# Fitting an antibody Fv to a charged helical surface

The site on this bacterial tetratricopeptide repeat protein posed a problem of mixed charge. Its helices placed aspartates and glutamates beside lysines, with few hydrophobic residues between them, so a side chain suited to one neighbor could repel the next.

Target: MVSKEDKLKLLVFYKKGLEFYMKREFDKASDYFSKCLEIDPDDGPSKVYLDRCKEYIVTPPPQDWDGVFEMKSK

Starting Fv: VH: EVQLLESGGGLVQPGGSLRLTCATSGFTFSDYSMSWVRQAPGKGLEWVSSYIVSSDFTYYADSVKGRFTISRDNSKSTLSLHMNSLRAEDSALYFCAKALGPFQSPGPFDSWGQGTLVTVSS VL: DIQMTQSPSTLSASVGDRVTITCRASQSISKYLAWYQQKPGKAPKLLIYTASNLQSGVPSRFSGSGSGTEFTLTISSLQPDDFATYYCQHYYIKRYTFGQGTKVEIK

The two are predicted to dock like this:
């Protein structure tokens, strides 16, 4: 159970994670999404972005990327 | 050539305090996340705390949160663990460990010190 | 926290045996798992990182596999130097945790 206060903290970290994510600073973004998962281990959006960050650290998106994650499975 | 040397362990009474220090050389200290891992006599490895260089975030195991503080001094290439309100269950050999990759490629711990022994007894 | 559970806790084997140690994560850690070897009185030594990558200087008889929640460490032909305790560790999130260890003993 995540308290209302903890949900507010999570949203602050989540917003910062998205800011760094959009700046292509994926190592910093992953740190913020990890903080979100410390507060709520079951937060779906934070898991999704953490996984994307880990992928983009290894294989950065194209420079003209607009922030939309492209699924690579076929 | 990576070297990690822990110090500051000793015998302390319950409720006491200690400061552990890890002196490092052979790598660019400010580029790597650092961790403390402990091992009670005859027991397994327990992660204690990490300092994450990309964000300067610190993380703590629940068993030590609020009592221990990890910090670093880049000018001296040292990592510290300030331990307050020590308990018998904190008795262990404390290792300093370096993350495998810098910044964007952190990993597990590829270099470890020899450890410094902390004994908490009355 | 993500809990890491190793099996078996103790394993008796002879030189030349094929040894397999299993590590289970309480939730997916993708492939972000490491294996360590520790001998008495010594610091742990990194063997395998990212589930299957062999650390420099580690003999090729060590291998790792797995992803998600199930991982294995395999020693293809056990040598006298391999009698030790083995630990898995995840690094998927920054709250790193270890398995409880697997002691490999001479039979």
């Amino acid at each position: 159970m995540v308290s209302k206060e903890d949900k507010l903290k999570l949203l602050v970290f989540y917003k910062k994670g998205l800011e760094f994510y959009m700046k292509r600073e994926f190592d910093k973004a992953s740190d913020y999404f990890s903080k979100c998962l410390e507060i709520d281990p079951d937060d779906g959006p934070s898991k999704v972005y953490l996984d994307r960050c880990k992928e983009y650290i290894v294989t950065p998106p194209p420079q003209d990327w607009d922030g939309v994650f492209e699924m690579k499975s076929k | 050539e990576v070297q990690l040397l822990e110090s500051g362990g000793g015998l302390v009474q319950p409720g006491g305090s200690l400061r552990l220090t890890c002196a490092t050389s052979g790598f660019t200290f400010s580029d790597y996340s650092m961790s403390w891992v402990r091992q009670a006599p005859g027991k397994g490895l327990e992660w204690v705390s990490s300092y994450i260089v990309s964000s300067d975030f610190t993380y703590y195991a629940d068993s030590v949160k609020g009592r221990f503080t990890i910090s670093r001094d880049n000018s001296k290439s040292t990592l510290s663990l300030h331990m307050n309100s020590l308990r018998a269950e904190d008795s262990a050999l404390y290792f300093c460990a370096k993350a495998l990759g810098p910044f964007q490629s952190p990993g597990p711990f590829d270099s470890w010190g020899q450890g410094t022994l902390v004994t908490v007894s009355s | 926290d993500i809990q890491m559970t190793q099996s078996p806790s103790t394993l008796s084997a002879s030189v030349g045996d094929r040894v397999t140690i299993t590590c289970r994560a309480s939730q997916s850690i993708s492939k972000y798992l490491a294996w360590y070897q520790q001998k008495p009185g010594k610091a742990p030594k990194l063997l395998i990182y990212t589930a299957s990558n062999l650390q420099s200087g580690v003999p090729s008889r060590f291998s790792g596999s797995g992803s998600g929640t199930e991982f294995t460490l395999t020693i293809s032909s056990l040598q006298p130097d391999d009698f030790a305790t083995y630990y898995c560790q995840h690094y998927y999130i920054k709250r790193y945790t270890f398995g409880q260890g697997t002691k490999v003993e001479i039979k």

All structures and changes in binding were computed, not measured. Numbering runs sequentially along each chain rather than following an antibody scheme. Each candidate was made from the baseline, the best design up to that point.

## CDR-H2 and CDR-L3 aromatics

Candidate 1 swapped heavy-chain Phe57 to Tyr and light-chain Tyr92 to Leu. The phenylalanine had rested on target Asp31, Tyr32 and Lys35. The tyrosine had lain against target Leu50, Asp51 and Lys54, hydrogen bonding to the latter two. Next to the baseline, the variant was predicted to bind far worse. No reliable pose emerged. Leucine lacks tyrosine's ring and hydroxyl, a plausible cost, though neither swap was isolated.

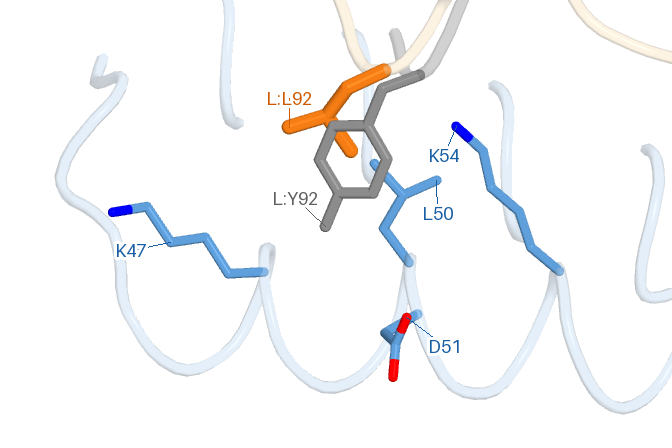
Light-chain Tyr92 (gray) to Leu (orange), with target Lys47, Leu50, Asp51 and Lys54 (blue). Each close-up shows one of several predicted models, with close polar atoms joined by dashes; the text follows the consensus of the predictions, so the two can differ.

## The CDR3 loops and neighboring CDR-H2

Candidate 2 swapped heavy-chain Gln104 to Lys and light-chain Ile93 to Leu. The glutamine had grazed target Asp27 and Ile57, and the isoleucine target Ser34, Leu37 and Leu50. Introducing the pair gave tighter predicted binding, and both were kept. The leucine settled against target Ser34 and Leu37, suggesting a better shape fit, while the lysine only skimmed Asp27. Light-chain Lys94 gained a hydrogen bond to target Ser34, and heavy-chain Tyr59 lost one to target Asp31.

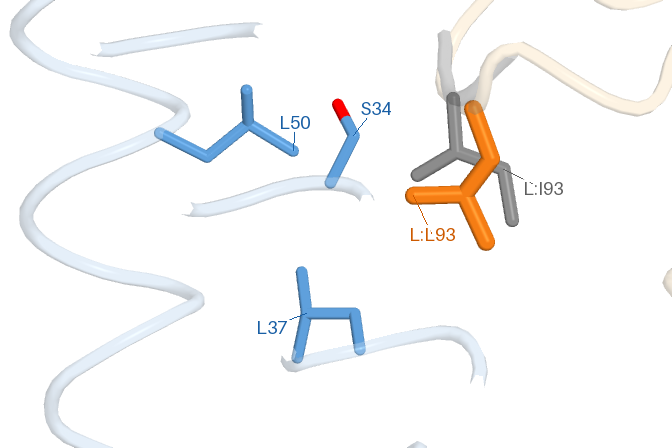
Light-chain Ile93 to Leu, with target Ser34, Leu37 and Leu50.

Candidate 3 swapped heavy-chain Phe103, which had brushed target Ile57, to Gly, and light-chain Lys94 to Asn. The lysine had formed a salt bridge with target Asp31 and a hydrogen bond with Ser34, but sat near target Lys54. The modelled grip was tighter than before, making this the baseline. The asparagine hydrogen bonded to target Asp31 and, through backbone, Ser34, while the glycine grazed Asp27. Keeping polar contacts without like-charge repulsion may have helped, as may removing the ring.

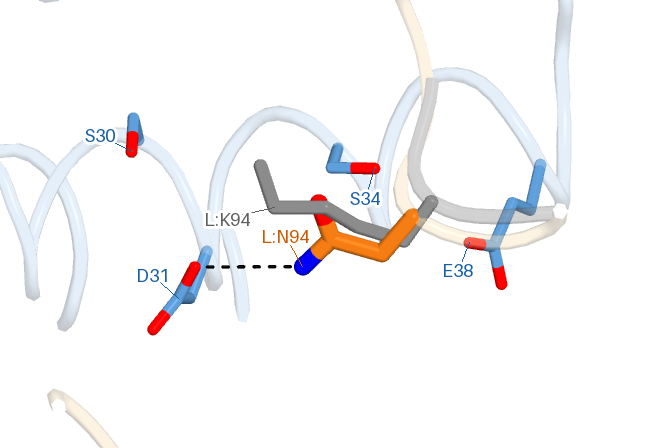
Light-chain Lys94 to Asn, with target Ser30, Asp31, Ser34 and Glu38.

Candidate 4 swapped heavy-chain Tyr59 to Arg and light-chain Arg95 to His. The originals had leaned on target Lys35 and Glu38, respectively. The variant was predicted to bind much worse than the baseline. The new arginine put positive charge beside target Lys35, and the histidine hardly reached Glu38, so both probably worsened the charge match.

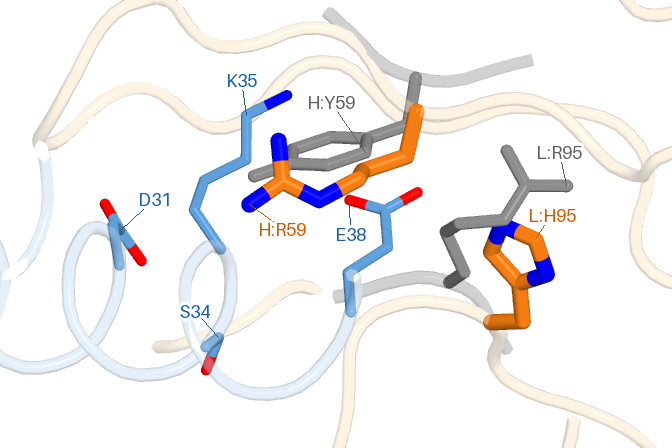
Heavy-chain Tyr59 to Arg and light-chain Arg95 to His, with target Lys35 and Glu38.

Candidate 5 swapped heavy-chain Gly103 to Tyr and Lys104 to His. In this baseline the glycine skimmed target Asp27 and the lysine made a backbone hydrogen bond to it. The swaps brought far looser computed binding. The histidine held no stable contact, the tyrosine added none, and light-chain Tyr91 and Asn94 lost backbone hydrogen bonds to target Lys54 and Ser34. The rings may have shifted how the Fv sat.

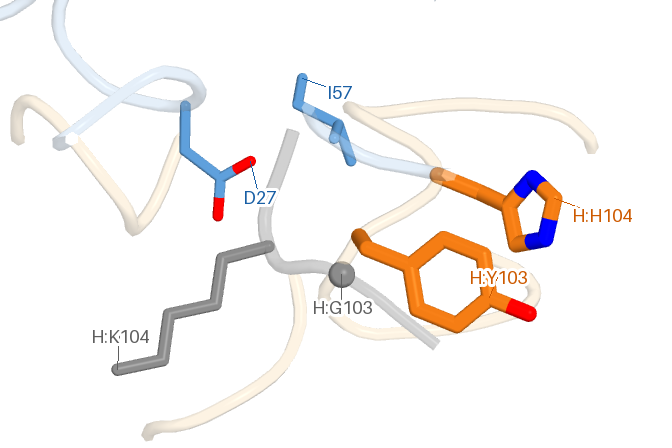
Heavy-chain Gly103 to Tyr and Lys104 to His near target Asp27 and Ile57, with the old binder overlaid on the new pose.

Candidate 6 swapped heavy-chain Tyr59 to Met, Ala99 to Thr and Phe109 to Leu. Only the tyrosine had steadily touched the target, at Lys35. The predicted grip tightened, and all three were carried forward. The methionine only brushed target Lys35 and Glu38, the other two stayed off the interface, and light-chain Asn94 drew against target Ser34. These contacts did not clearly explain the gain.

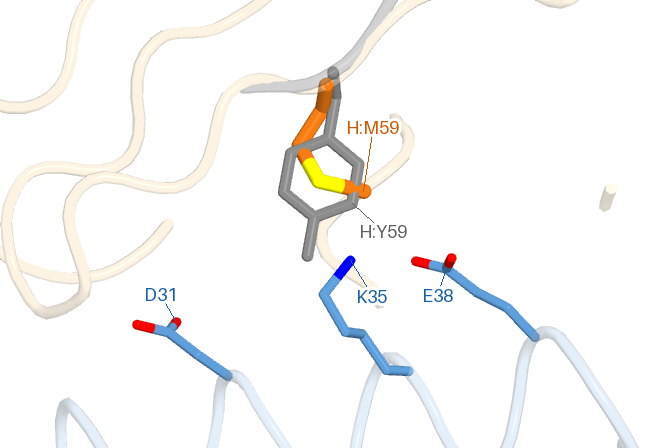
Heavy-chain Tyr59 to Met, with target Asp31, Lys35 and Glu38.

## The CDR-L1 edge

Candidate 7 swapped light-chain Gln27 to Phe and Ser30 to Lys. The originals had lightly touched target Pro41 and Asp51, respectively. Against the baseline, the variant was expected to bind far worse. It could not be placed with confidence, and the faint original contacts offered no explanation.

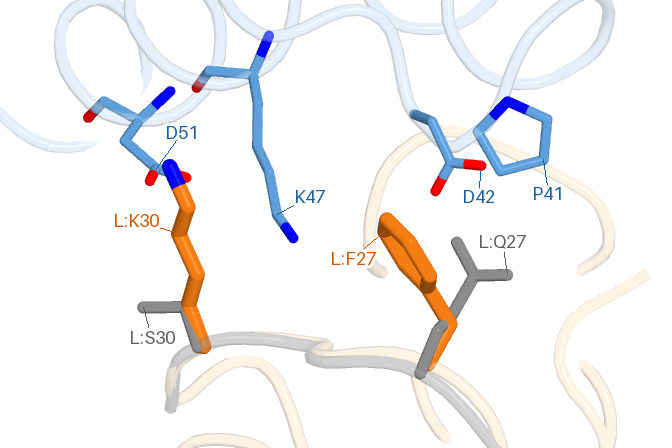
Light-chain Gln27 to Phe and Ser30 to Lys, overlaid on the earlier pose near target Pro41, Lys47 and Asp51.

## Along the helix bearing target Asp31

Candidate 8 swapped heavy-chain Ser55 to Lys and light-chain Asn94 to Gln. The serine had held target Asp31 through side-chain and backbone hydrogen bonds, and the asparagine had bonded to Asp31 and Ser34. Introducing both loosened predicted binding sharply and left no dependable pose. Longer side chains probably could not fit this close network, even with a complementary charge.

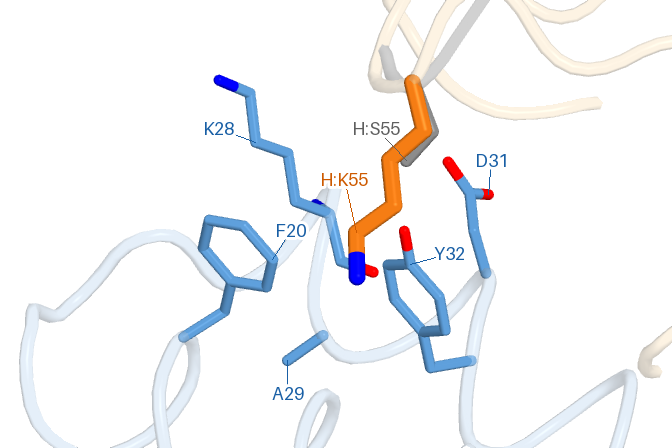
Heavy-chain Ser55 to Lys, overlaid on the earlier pose near target Lys28, Asp31 and Tyr32.

Candidate 9 swapped heavy-chain Phe57 to Thr, heavy-chain Pro106 to His and light-chain Leu93 to Trp. On the target, the phenylalanine had covered Asp31, Tyr32 and Lys35, the proline had grazed Asp31, and the leucine had met Ser34 and Leu37. The modelled grip was far looser. The tryptophan reached target Pro41, but the threonine retained only Lys35, the histidine made glancing contacts, and light-chain Asn94 lost its bond to target Ser34. New contacts apparently did not offset the losses.

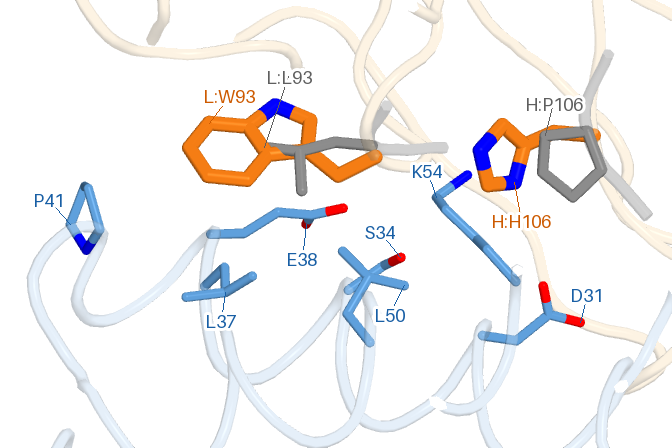
Light-chain Leu93 to Trp and heavy-chain Pro106 to His, with target Asp31, Ser34, Leu37 and Pro41.

Candidate 10 swapped heavy-chain Phe57 to Pro, light-chain Ser28 to Asp and light-chain Leu93 to Tyr. The serine had lacked a stable contact, and the others sat as just described. The variant was predicted to bind far worse than the baseline. The aspartate formed a salt bridge with target Lys47, and the tyrosine met Leu37, Glu38 and Leu50. However, the proline lost contact and light-chain Asn94 released target Asp31. Peripheral gains seemed a poor trade for the hold around Asp31.

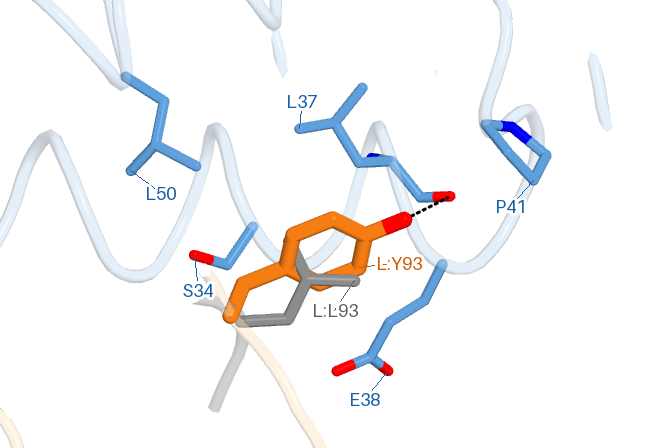
Light-chain Leu93 to Tyr, with target Ser34, Leu37, Glu38 and Leu50.

Candidate 11 swapped light-chain Leu93 to Lys and Arg95 to Ile. The leucine had lain on target Ser34 and Leu37, and the arginine on Glu38. The swaps produced much looser computed binding, with no trustworthy pose. A charge facing leucine and a hydrocarbon facing glutamate were both plausible mismatches.

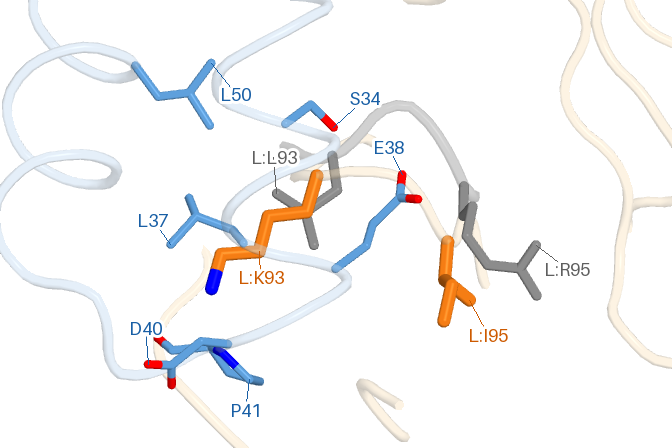
Light-chain Leu93 to Lys and Arg95 to Ile, overlaid on the earlier pose near target Ser34, Leu37 and Glu38.

## CDR-H3 and the surrounding loops

Candidate 12 swapped heavy-chain Gly103 to Ser and Pro106 to Ser. The glycine by now had no stable contact, and the proline grazed target Asp31. The predicted grip was tighter than before, and this became the baseline. Heavy-chain Ser103 and Lys104 hydrogen bonded to target Asp27, and heavy-chain Ser105 to target Ser30, while heavy-chain Ser106 merely brushed target Lys54. A new hydroxyl and release from proline's rigidity may together have seated the loop.

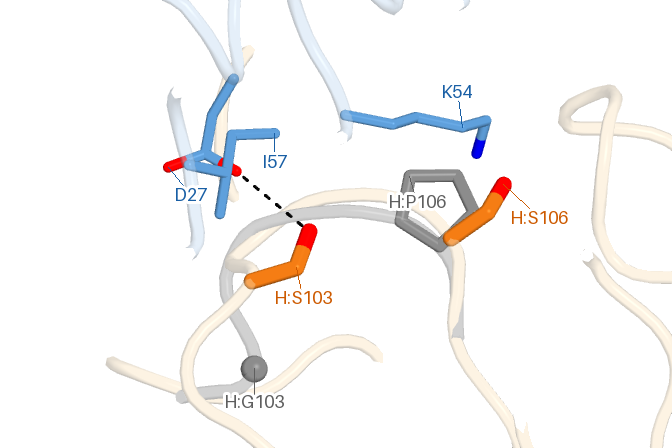
Heavy-chain Gly103 to Ser and Pro106 to Ser near target Asp27, Lys54 and Ile57, with the old binder overlaid on the new pose.

Candidate 13 swapped heavy-chain Phe57 to Tyr, heavy-chain Ser105 to Phe and light-chain Tyr92 to Leu. The serine had hydrogen bonded to target Ser30 and Asp31. Both aromatics had retained their starting contacts, the tyrosine adding target Leu37. The variant was expected to bind far worse than the baseline, and its placement was uncertain. Losing hydrogen-bonding hydroxyls probably contributed.

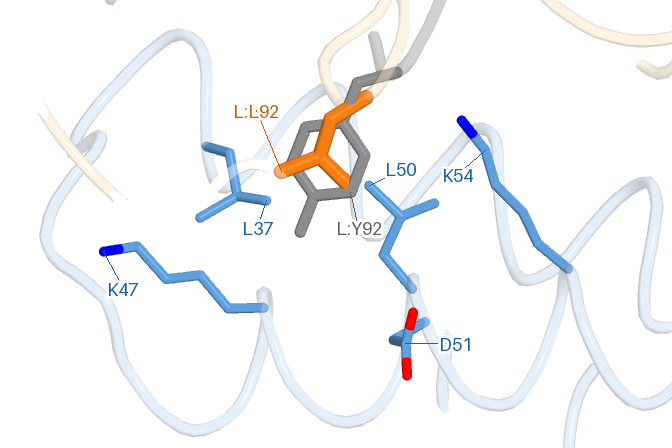
Light-chain Tyr92 to Leu, with target Leu37, Leu50, Asp51 and Lys54.

Candidate 14 swapped heavy-chain Lys104 to Asp and light-chain Arg95 to Gln. The lysine had lain against target Asp27 with a backbone hydrogen bond, and the arginine against Glu38. Introducing the pair greatly loosened predicted binding. No reliable pose was found, but removing positive charges and adding a negative one beside target carboxylates was a likely cause.

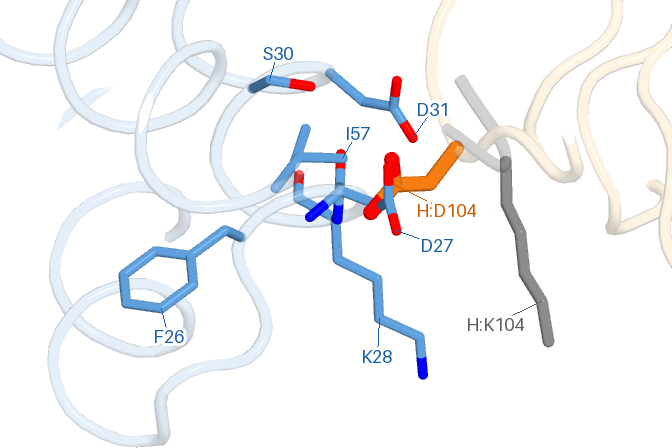
Heavy-chain Lys104 to Asp, overlaid on the earlier pose near target Asp27, Ser30 and Asp31.

Candidate 15 swapped heavy-chain Ser55 to Ile, heavy-chain Lys104 to Leu and light-chain Ser30 to Tyr. The first two had bonded to target Asp31 and Asp27, and the third had skimmed Asp51. The computed grip was far looser, and the pose was unresolved. Hydrophobic side chains presumably suited these aspartates poorly.

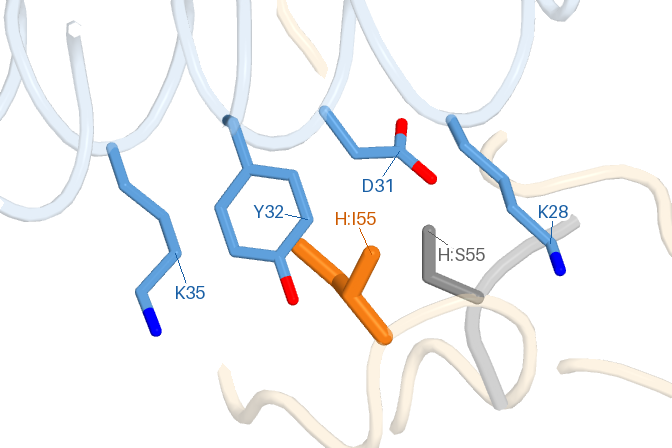
Heavy-chain Ser55 to Ile, with target Lys28, Asp31, Tyr32 and Lys35.

## CDR-H2 and the light-chain contacts

Candidate 16 swapped heavy-chain Ser55, a hydrogen-bond partner of target Asp31, to Gly, and light-chain Tyr32, which had rested on target Lys54, to Thr. The variant was predicted to bind worse than the baseline. The threonine kept its contact, but the glycine scarcely met Asp31, and heavy-chain Phe57 lifted off target Tyr32 and Lys35. The serine's bonds may have helped position that ring.

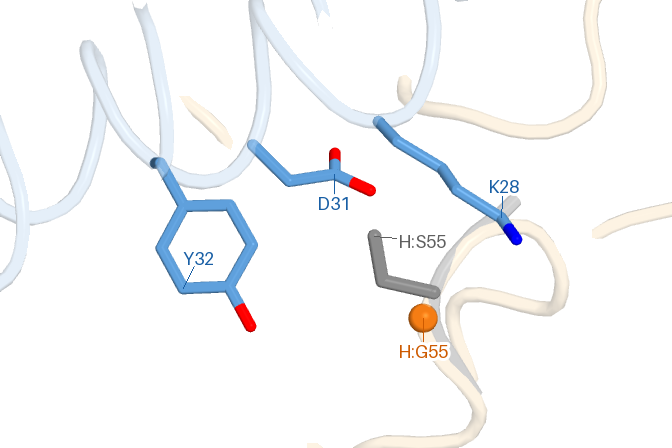
Heavy-chain Ser55 to Gly, with target Lys28, Asp31 and Tyr32.

Candidate 17 swapped heavy-chain Phe57 to Tyr and light-chain Arg95 to Ile. The phenylalanine had covered target Asp31, Tyr32 and Lys35, and the arginine Glu38. The swaps gave looser modelled binding. The new ring missed target Tyr32, the isoleucine met Glu38 without a complementary charge, and heavy-chain Ser105 lost its bond to target Ser30. Either swap could have been responsible.

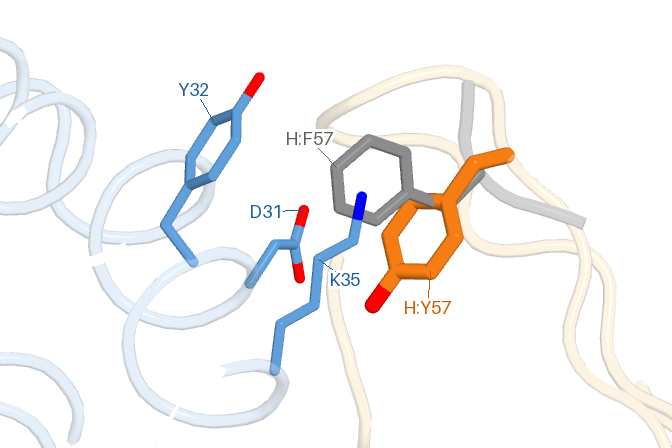
Heavy-chain Phe57 to Tyr, with target Asp31, Tyr32 and Lys35.

Candidate 18 swapped light-chain Leu93 to Phe and Arg95 to Ser. The leucine had contacted target Ser34 and Leu37, and the arginine Glu38. The predicted grip was looser than before. The phenylalanine kept only target Leu37, and the serine hydrogen bonded to Glu38, which apparently did not repay the lost packing and charge.

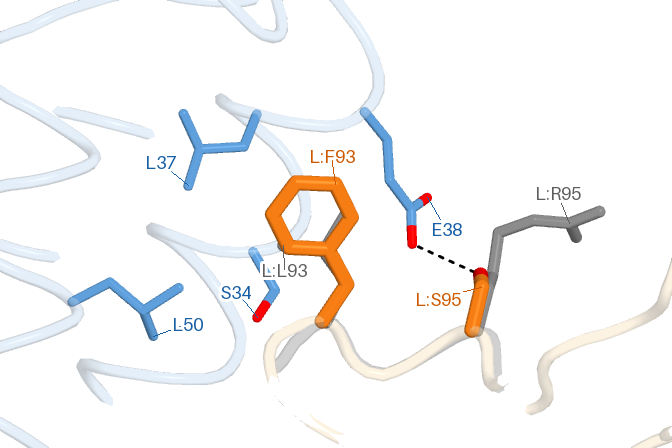
Light-chain Leu93 to Phe and Arg95 to Ser, with target Ser34, Leu37 and Glu38.

## The whole interface

Candidate 12 was the best overall, with a confidently modelled interface and far better predicted binding than the start. It carried heavy-chain Met59, Thr99, Ser103, Lys104, Ser106 and Leu109, plus light-chain Leu93 and Asn94.

Final Fv: VH: EVQLLESGGGLVQPGGSLRLTCATSGFTFSDYSMSWVRQAPGKGLEWVSSYIVSSDFTMYADSVKGRFTISRDNSKSTLSLHMNSLRAEDSALYFCAKTLGPSKSSGPLDSWGQGTLVTVSS VL: DIQMTQSPSTLSASVGDRVTITCRASQSISKYLAWYQQKPGKAPKLLIYTASNLQSGVPSRFSGSGSGTEFTLTISSLQPDDFATYYCQHYYLNRYTFGQGTKVEIK

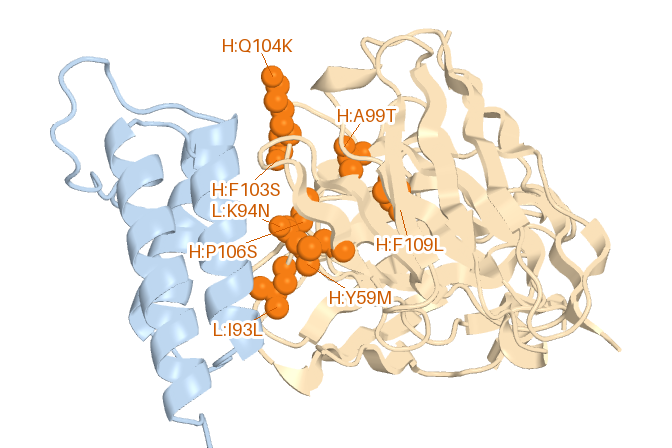
The final complex, with the target pale blue, the binder pale orange and side chains that differ from the start as orange spheres.

Because swaps always came in groups, preferences at single positions remained inferences. The predictions favored short, neutral hydrogen-bonding side chains around target Asp27, Ser30 and Asp31: serines at heavy-chain 54, 55, 103 and 105, and asparagine at light-chain 94. They favored heavy-chain Phe57 across target Asp31, Tyr32 and Lys35, light-chain Tyr92 against target Leu37, Leu50, Asp51 and Lys54, and the medium-sized, aliphatic light-chain Leu93 on target Ser34 and Leu37. Positive charge suited heavy-chain 104 and light-chain 95, beside target Asp27 and Glu38.

The predictions disfavored positive charge near target Lys35 or Lys54, bulky replacements for the bonding serines, rings at light-chain 93, and peripheral contacts gained at the expense of the network around target Asp31.